Side-chain swaps in a nanobody against a Herbaspirillum ASCH domain-containing protein

The target is an ASCH domain-containing protein from Herbaspirillum, or possibly one domain of it: MSILVLNLKRIYFDSIRIGTKGEEYRLCTPYWQKRLAGRDYDAIEIRLGYPANHELEKIMLFAWHGYRRTKLTHPHFGPEEVEVYAIDLSERLS

The starting nanobody, numbered sequentially like the target, is: QVQLVESGGGSVQAGGSLRLSCAASGTLSDGFTMGWFRQAPGKEREGVAALTSLSGYIYYADSVKGRFTVSLDNAKNTVYLQMNSLKPEDTALYYCAADDLESVFLLLQSLYDYWGQGTQVTVSA

All structures and outcomes here come from computation, and none from experiment.

1. The predicted consequence of D30R+D99Y+V104I in the binder is much weaker binding than in the starting design, our incumbent. Before the swaps, binder D30 has no stable contact, D99 forms a salt bridge with target K9, and binder V104 rests against target Y25 and V84. The mutant cannot be placed reliably on the target, so its contacts are unknown. Losing the salt bridge is a plausible cause, but any of the swaps could contribute.

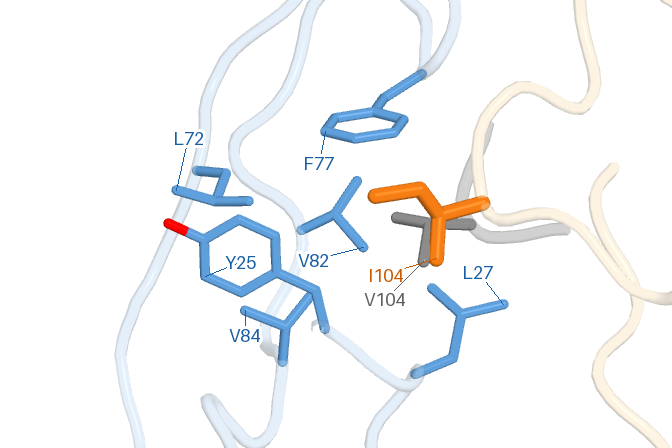
Binder swap V104I is shown with the old side chain in gray, the new one in orange, and target Y25, L27, L72, F77, V82 and V84 in blue. Each close-up shows one of several predicted models, with close polar atoms joined by dashes; the text goes by what most predictions agree on, which may be fewer bonds.

2. The binder bearing D99Y alone is predicted to fall far short of the incumbent. Tyrosine removes the negative charge that pairs this CDR3 position with target K9, and adds a bulky ring. No dependable model of the complex emerges, but this swap is enough for a large loss, which suggests that the charge pair matters.

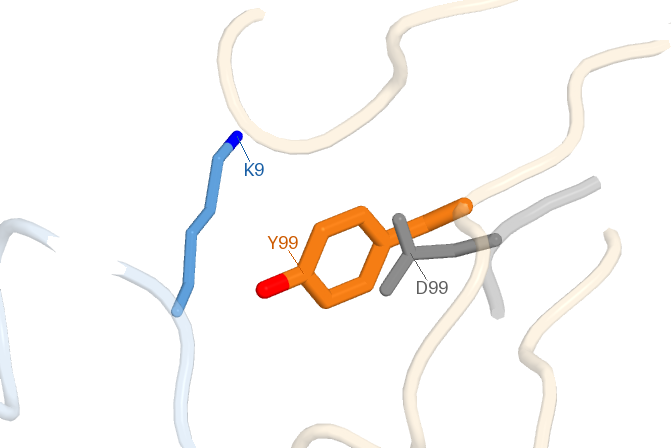
Binder swap D99Y is shown beside target K9.

3. For the D100G+L101Y+E102P mutant, the modelled interface binds far worse. In the incumbent's CDR3, D100 makes a backbone hydrogen bond to target Y50, binder L101 lies against target N7, L8, K9 and Y50, and binder E102 grazes target W32. Glycine loosens a backbone and proline constrains it, so the loop may change shape. With the mutant's placement uncertain, that remains an inference.

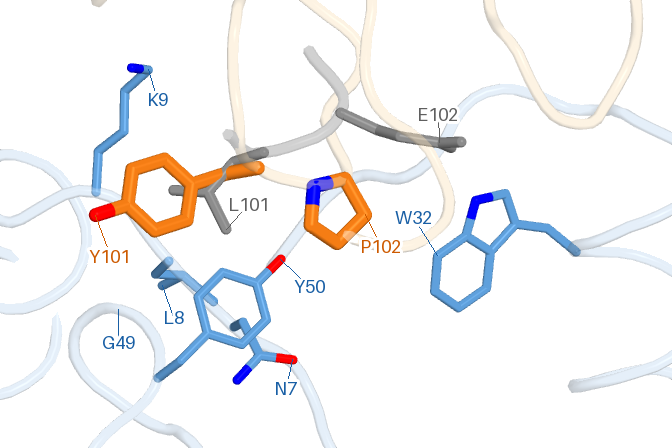
Binder swaps L101Y and E102P are shown with target N7, L8, K9, W32, G49 and Y50.

4. When S55I is introduced into the incumbent, predicted binding declines sharply. Binder S55, in CDR2, sits against target T29 and Y31 at the start of a helix. The mutant yields no trustworthy arrangement to inspect, but a branched, oily side chain probably suits this spot less than a compact polar one.

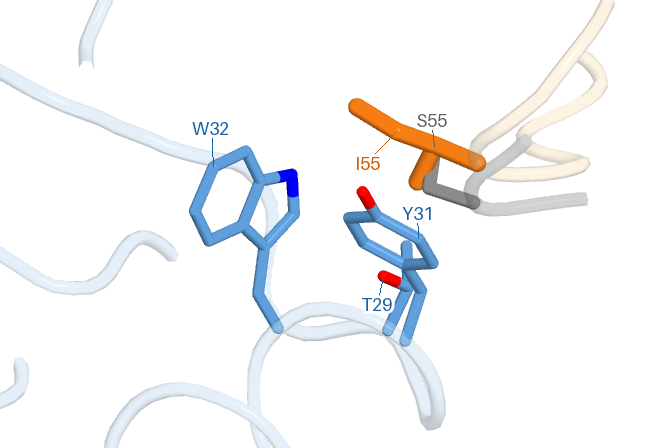
Binder swap S55I is shown near target T29, Y31 and W32.

5. If Y57H+V104F+F105Y is made, binding is expected to suffer. Binder Y57 in CDR2 leans on target L27 and T29, binder V104 meets the target's strands, and binder F105 nestles among target L72, T73, H74, F77 and V82. Enlarging two neighbouring CDR3 residues could crowd this surface, while histidine offers less area than tyrosine. The mutant's geometry is too uncertain to choose between these explanations.

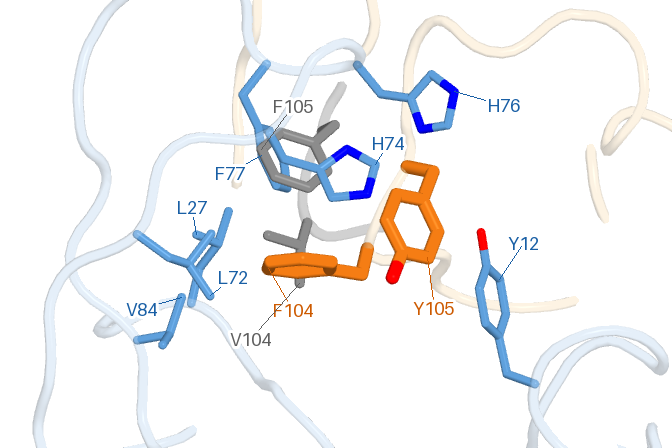
Binder swaps V104F and F105Y are shown with target Y12, L27, L72, H74, H76, F77 and V84.

6. Relative to the incumbent, L101W is predicted to be detrimental to binding. The binder's leucine fits between the target's N7 to K9 stretch and its Y50 loop. Tryptophan's double ring may be too large or the wrong shape for that space, although no reliable structure shows where it goes.

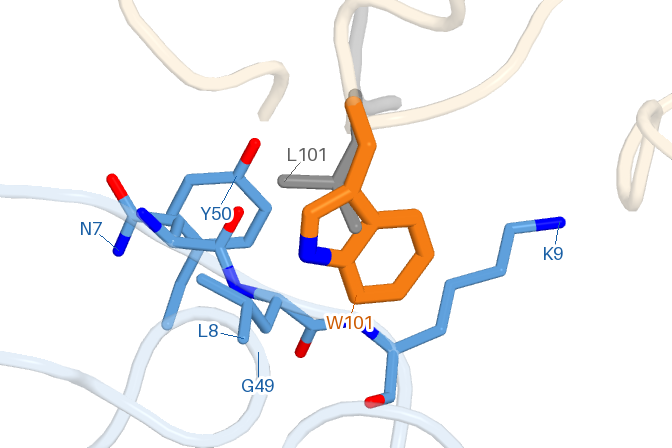
Binder swap L101W is shown among target N7, L8, K9, G49 and Y50.

7. The computed consequence of L54G+L101F+F105I is greatly weakened binding. Glycine deletes the CDR2 side chain that touches target Y31, phenylalanine enlarges binder position 101, and isoleucine replaces the ring lying against target H74 and F77. Lost packing is a reasonable suspect, but the complex is poorly defined and no single swap can be blamed.

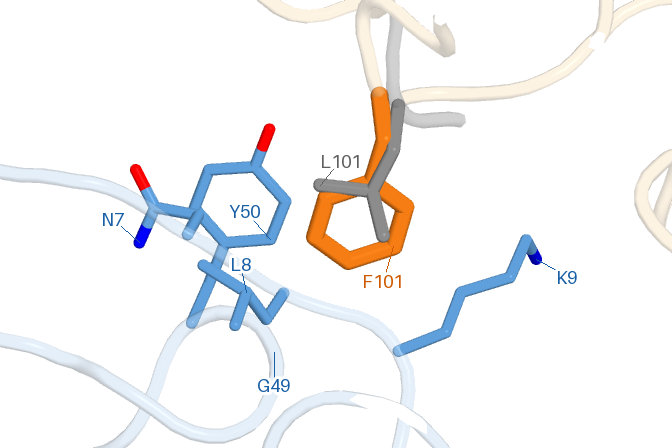
Binder swap L101F is shown with target N7, L8, K9, G49 and Y50.

8. The binder bearing L108E is predicted to perform much like the incumbent. Leucine at this CDR3 position touches target H74, whereas glutamate touches target F77. The position appears to tolerate a charge, perhaps because the carboxylate can stay in water. The starting design remains the incumbent.

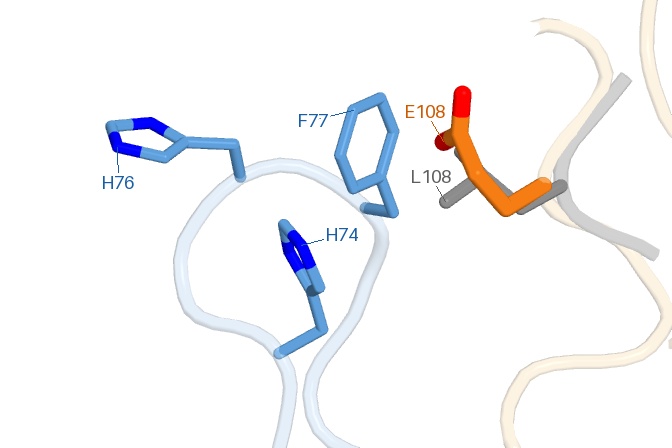
Binder swap L108E is shown near target H74, H76 and F77.

9. For the D30R+S55D+L101F mutant, the modelled interface binds better. Binder D55 keeps serine's packing and adds hydrogen bonds to target T29 and the backbone of target Y31. Aspartate often suits the start of a helix, where backbone amides lack partners. Binder F101 retains leucine's contacts and also reaches target G49, while R30 in CDR1 only brushes target Y31. Elsewhere, binder V104 gains contact with target L27, and binder L111 with target Y12. S55D and L101F look like the main contributors, though neither is tested alone. All three swaps pass into the new incumbent.

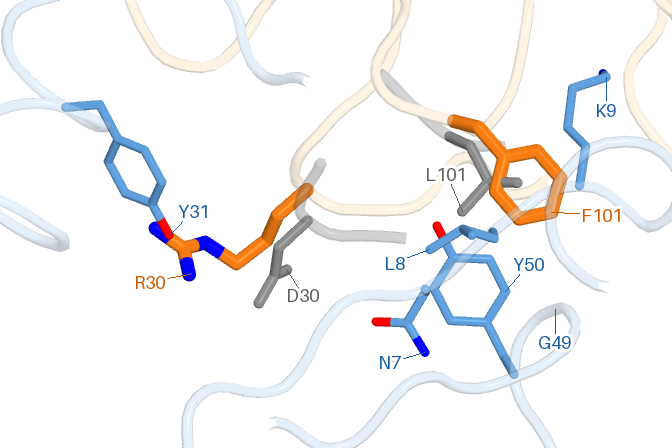
Binder swaps L101F and D30R are shown with target N7, L8, K9, Y31, G49 and Y50.

10. When D99Y is introduced into this incumbent, predicted binding drops steeply. As in mutant 2, the salt bridge to target K9 is removed and the binder finds no convincing position. The gains elsewhere apparently cannot make up for it.

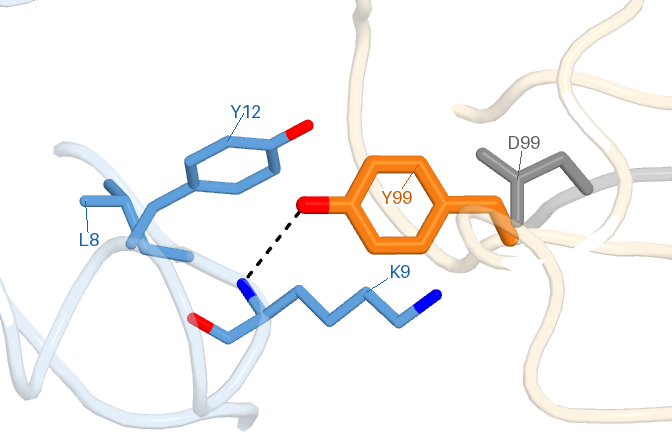
Binder swap D99Y is shown with target L8, K9 and Y12.

11. If I58T+V104I+L111E is made, binding is expected to improve. In CDR3, E111 keeps the backbone hydrogen bond to target K9 and trades leucine's packing against target Y12 for a hydrogen bond to it. A negative charge may also be welcome so near the lysine. Binder I104 meets target Y25, R26, L27 and V84 just as valine does, possibly filling the space more fully. Binder position 58 has no lasting contact either way, and binder D55 picks up target P30. The swaps share the credit and are carried forward together.

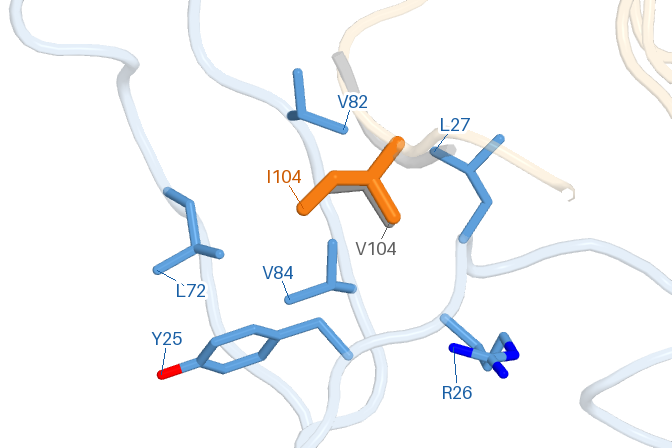
Binder swap V104I is shown among target Y25, R26, L27, L72, V82 and V84.

12. Relative to the incumbent, S29D+F105Y+L108M is predicted to harm binding. Binder S29 in CDR1 both touches and hydrogen-bonds to target Y50, and aspartate loses that hold, although binder R30 now meets the ring. Binder F105 contacts target T73, H74 and V82, but tyrosine keeps only H74, perhaps because its hydroxyl is awkward to bury. Binder M108 preserves leucine's contacts with target H74 and F77, making the other two swaps likelier causes.

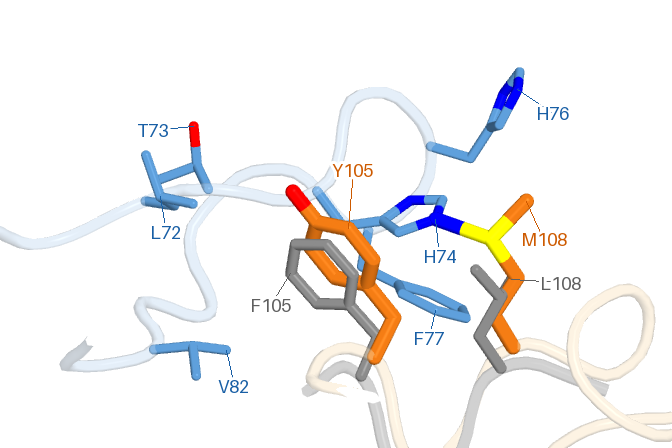
Binder swaps F105Y and L108M are shown with target L72, T73, H74, H76, F77 and V82.

13. The predicted consequence of D55N+D99A+L107M is a large loss of binding. Binder A99 cannot form the salt bridge with target K9. Binder N55 still hydrogen-bonds to target T29, but loses target P30 and the bond to the backbone of target Y31. Binder M107 gives up only a faint contact with target F77. Since alanine is small, the result fits a need for charge at position 99, though the accompanying swaps prevent a clean test.

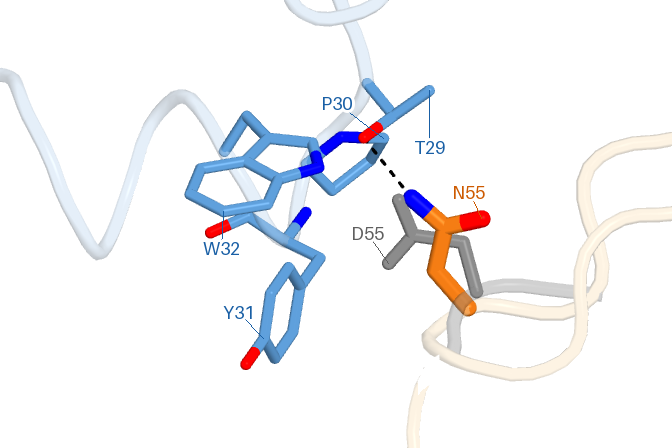
Binder swap D55N is shown beside target T29, P30, Y31 and W32.

14. The binder bearing F105S is predicted to underperform the incumbent by a wide margin. Phenylalanine spans target T73, H74 and V82, whereas serine touches only target F77. This swap is isolated, and the likely lesson is that a small polar side chain cannot replace the ring's broad nonpolar surface.

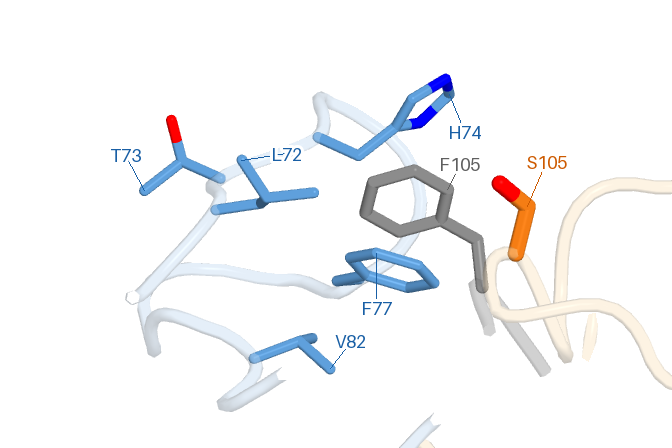
Binder swap F105S is shown among target L72, T73, H74, F77 and V82.

15. For the R30L+F101N+F105K mutant, the computed interface binds far worse. Binder R30 has only a marginal contact to lose, but both phenylalanines are well packed in the incumbent. Replacing them with a polar and a charged residue probably sacrifices much hydrophobic burial. The mutant's own contacts cannot be established.

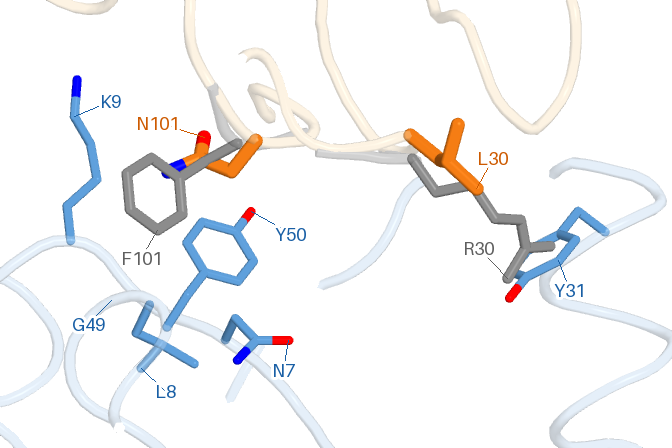
Binder swaps F101N and R30L are laid onto the incumbent's pose, with target N7, L8, K9, Y31, G49 and Y50.

16. When S103L is introduced into the incumbent, predicted binding improves greatly. Serine at this CDR3 position skims target L27, and leucine only skims target K9 and L27, so its own contacts do not explain the size of the gain. Its neighbours do change: binder E102 now meets target L27, and binder I104 reaches target V82. Leucine may therefore help the loop settle into a better shape. The swap is kept.

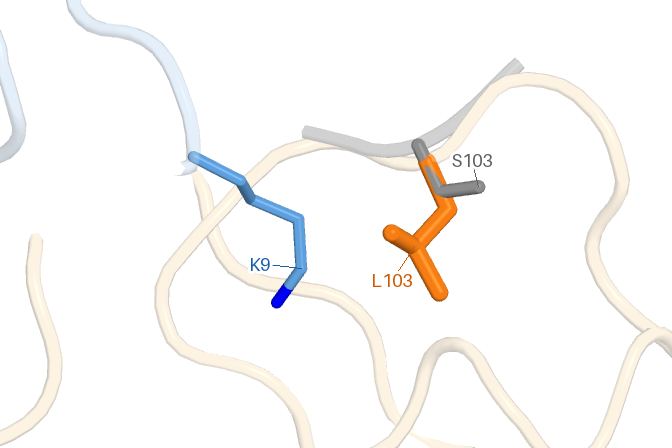
Binder swap S103L is shown near target K9.

The best design overall carries D30R+S55D+I58T+L101F+S103L+V104I+L111E and is predicted to bind far better than the start, with a confidently modelled interface: QVQLVESGGGSVQAGGSLRLSCAASGTLSRGFTMGWFRQAPGKEREGVAALTSLDGYTYYADSVKGRFTVSLDNAKNTVYLQMNSLKPEDTALYYCAADDFELIFLLLQSEYDYWGQGTQVTVSA

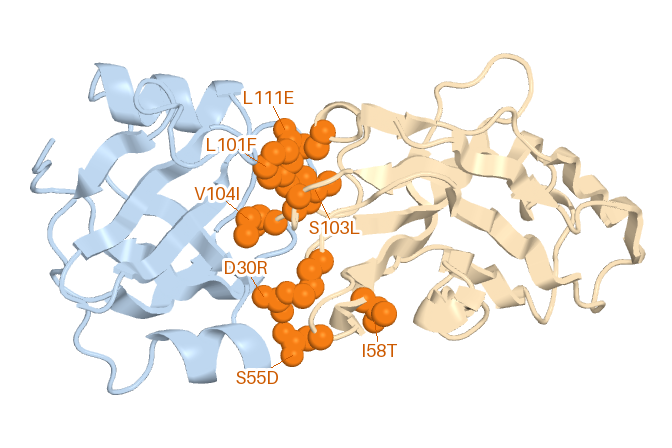
The whole final complex is shown with the target in pale blue, the binder in pale orange, and side chains that differ from the start as orange spheres.

The predictions favor a binder whose CDR3 surrounds target K9 with acidic residues. Binder D99 and D113 form salt bridges to it, while binder E111 makes a backbone hydrogen bond to it and also bonds to target Y12. The same loop supplies nonpolar packing: phenylalanine at 101 between the target's N7 to K9 stretch and Y50 loop, isoleucine at 104 on the target's strands, and phenylalanine at 105 against target L72, T73, H74, F77 and V82. Leucine is favored at binder position 103, seemingly for an indirect reason, and position 108 accepts either leucine or glutamate. Outside CDR3, the favored design uses compact hydrogen-bonding side chains, with binder D55 at target T29 and Y31 and binder S29 at target Y50.

The binder swaps that the predictions most clearly discourage are those that lose on their own: D99Y, S55I, L101W and F105S. Glycine and proline in CDR3, aspartate at 29 and tyrosine at 105 also appear only in mutants predicted to bind worse, but always alongside other swaps, so the case against each is less certain.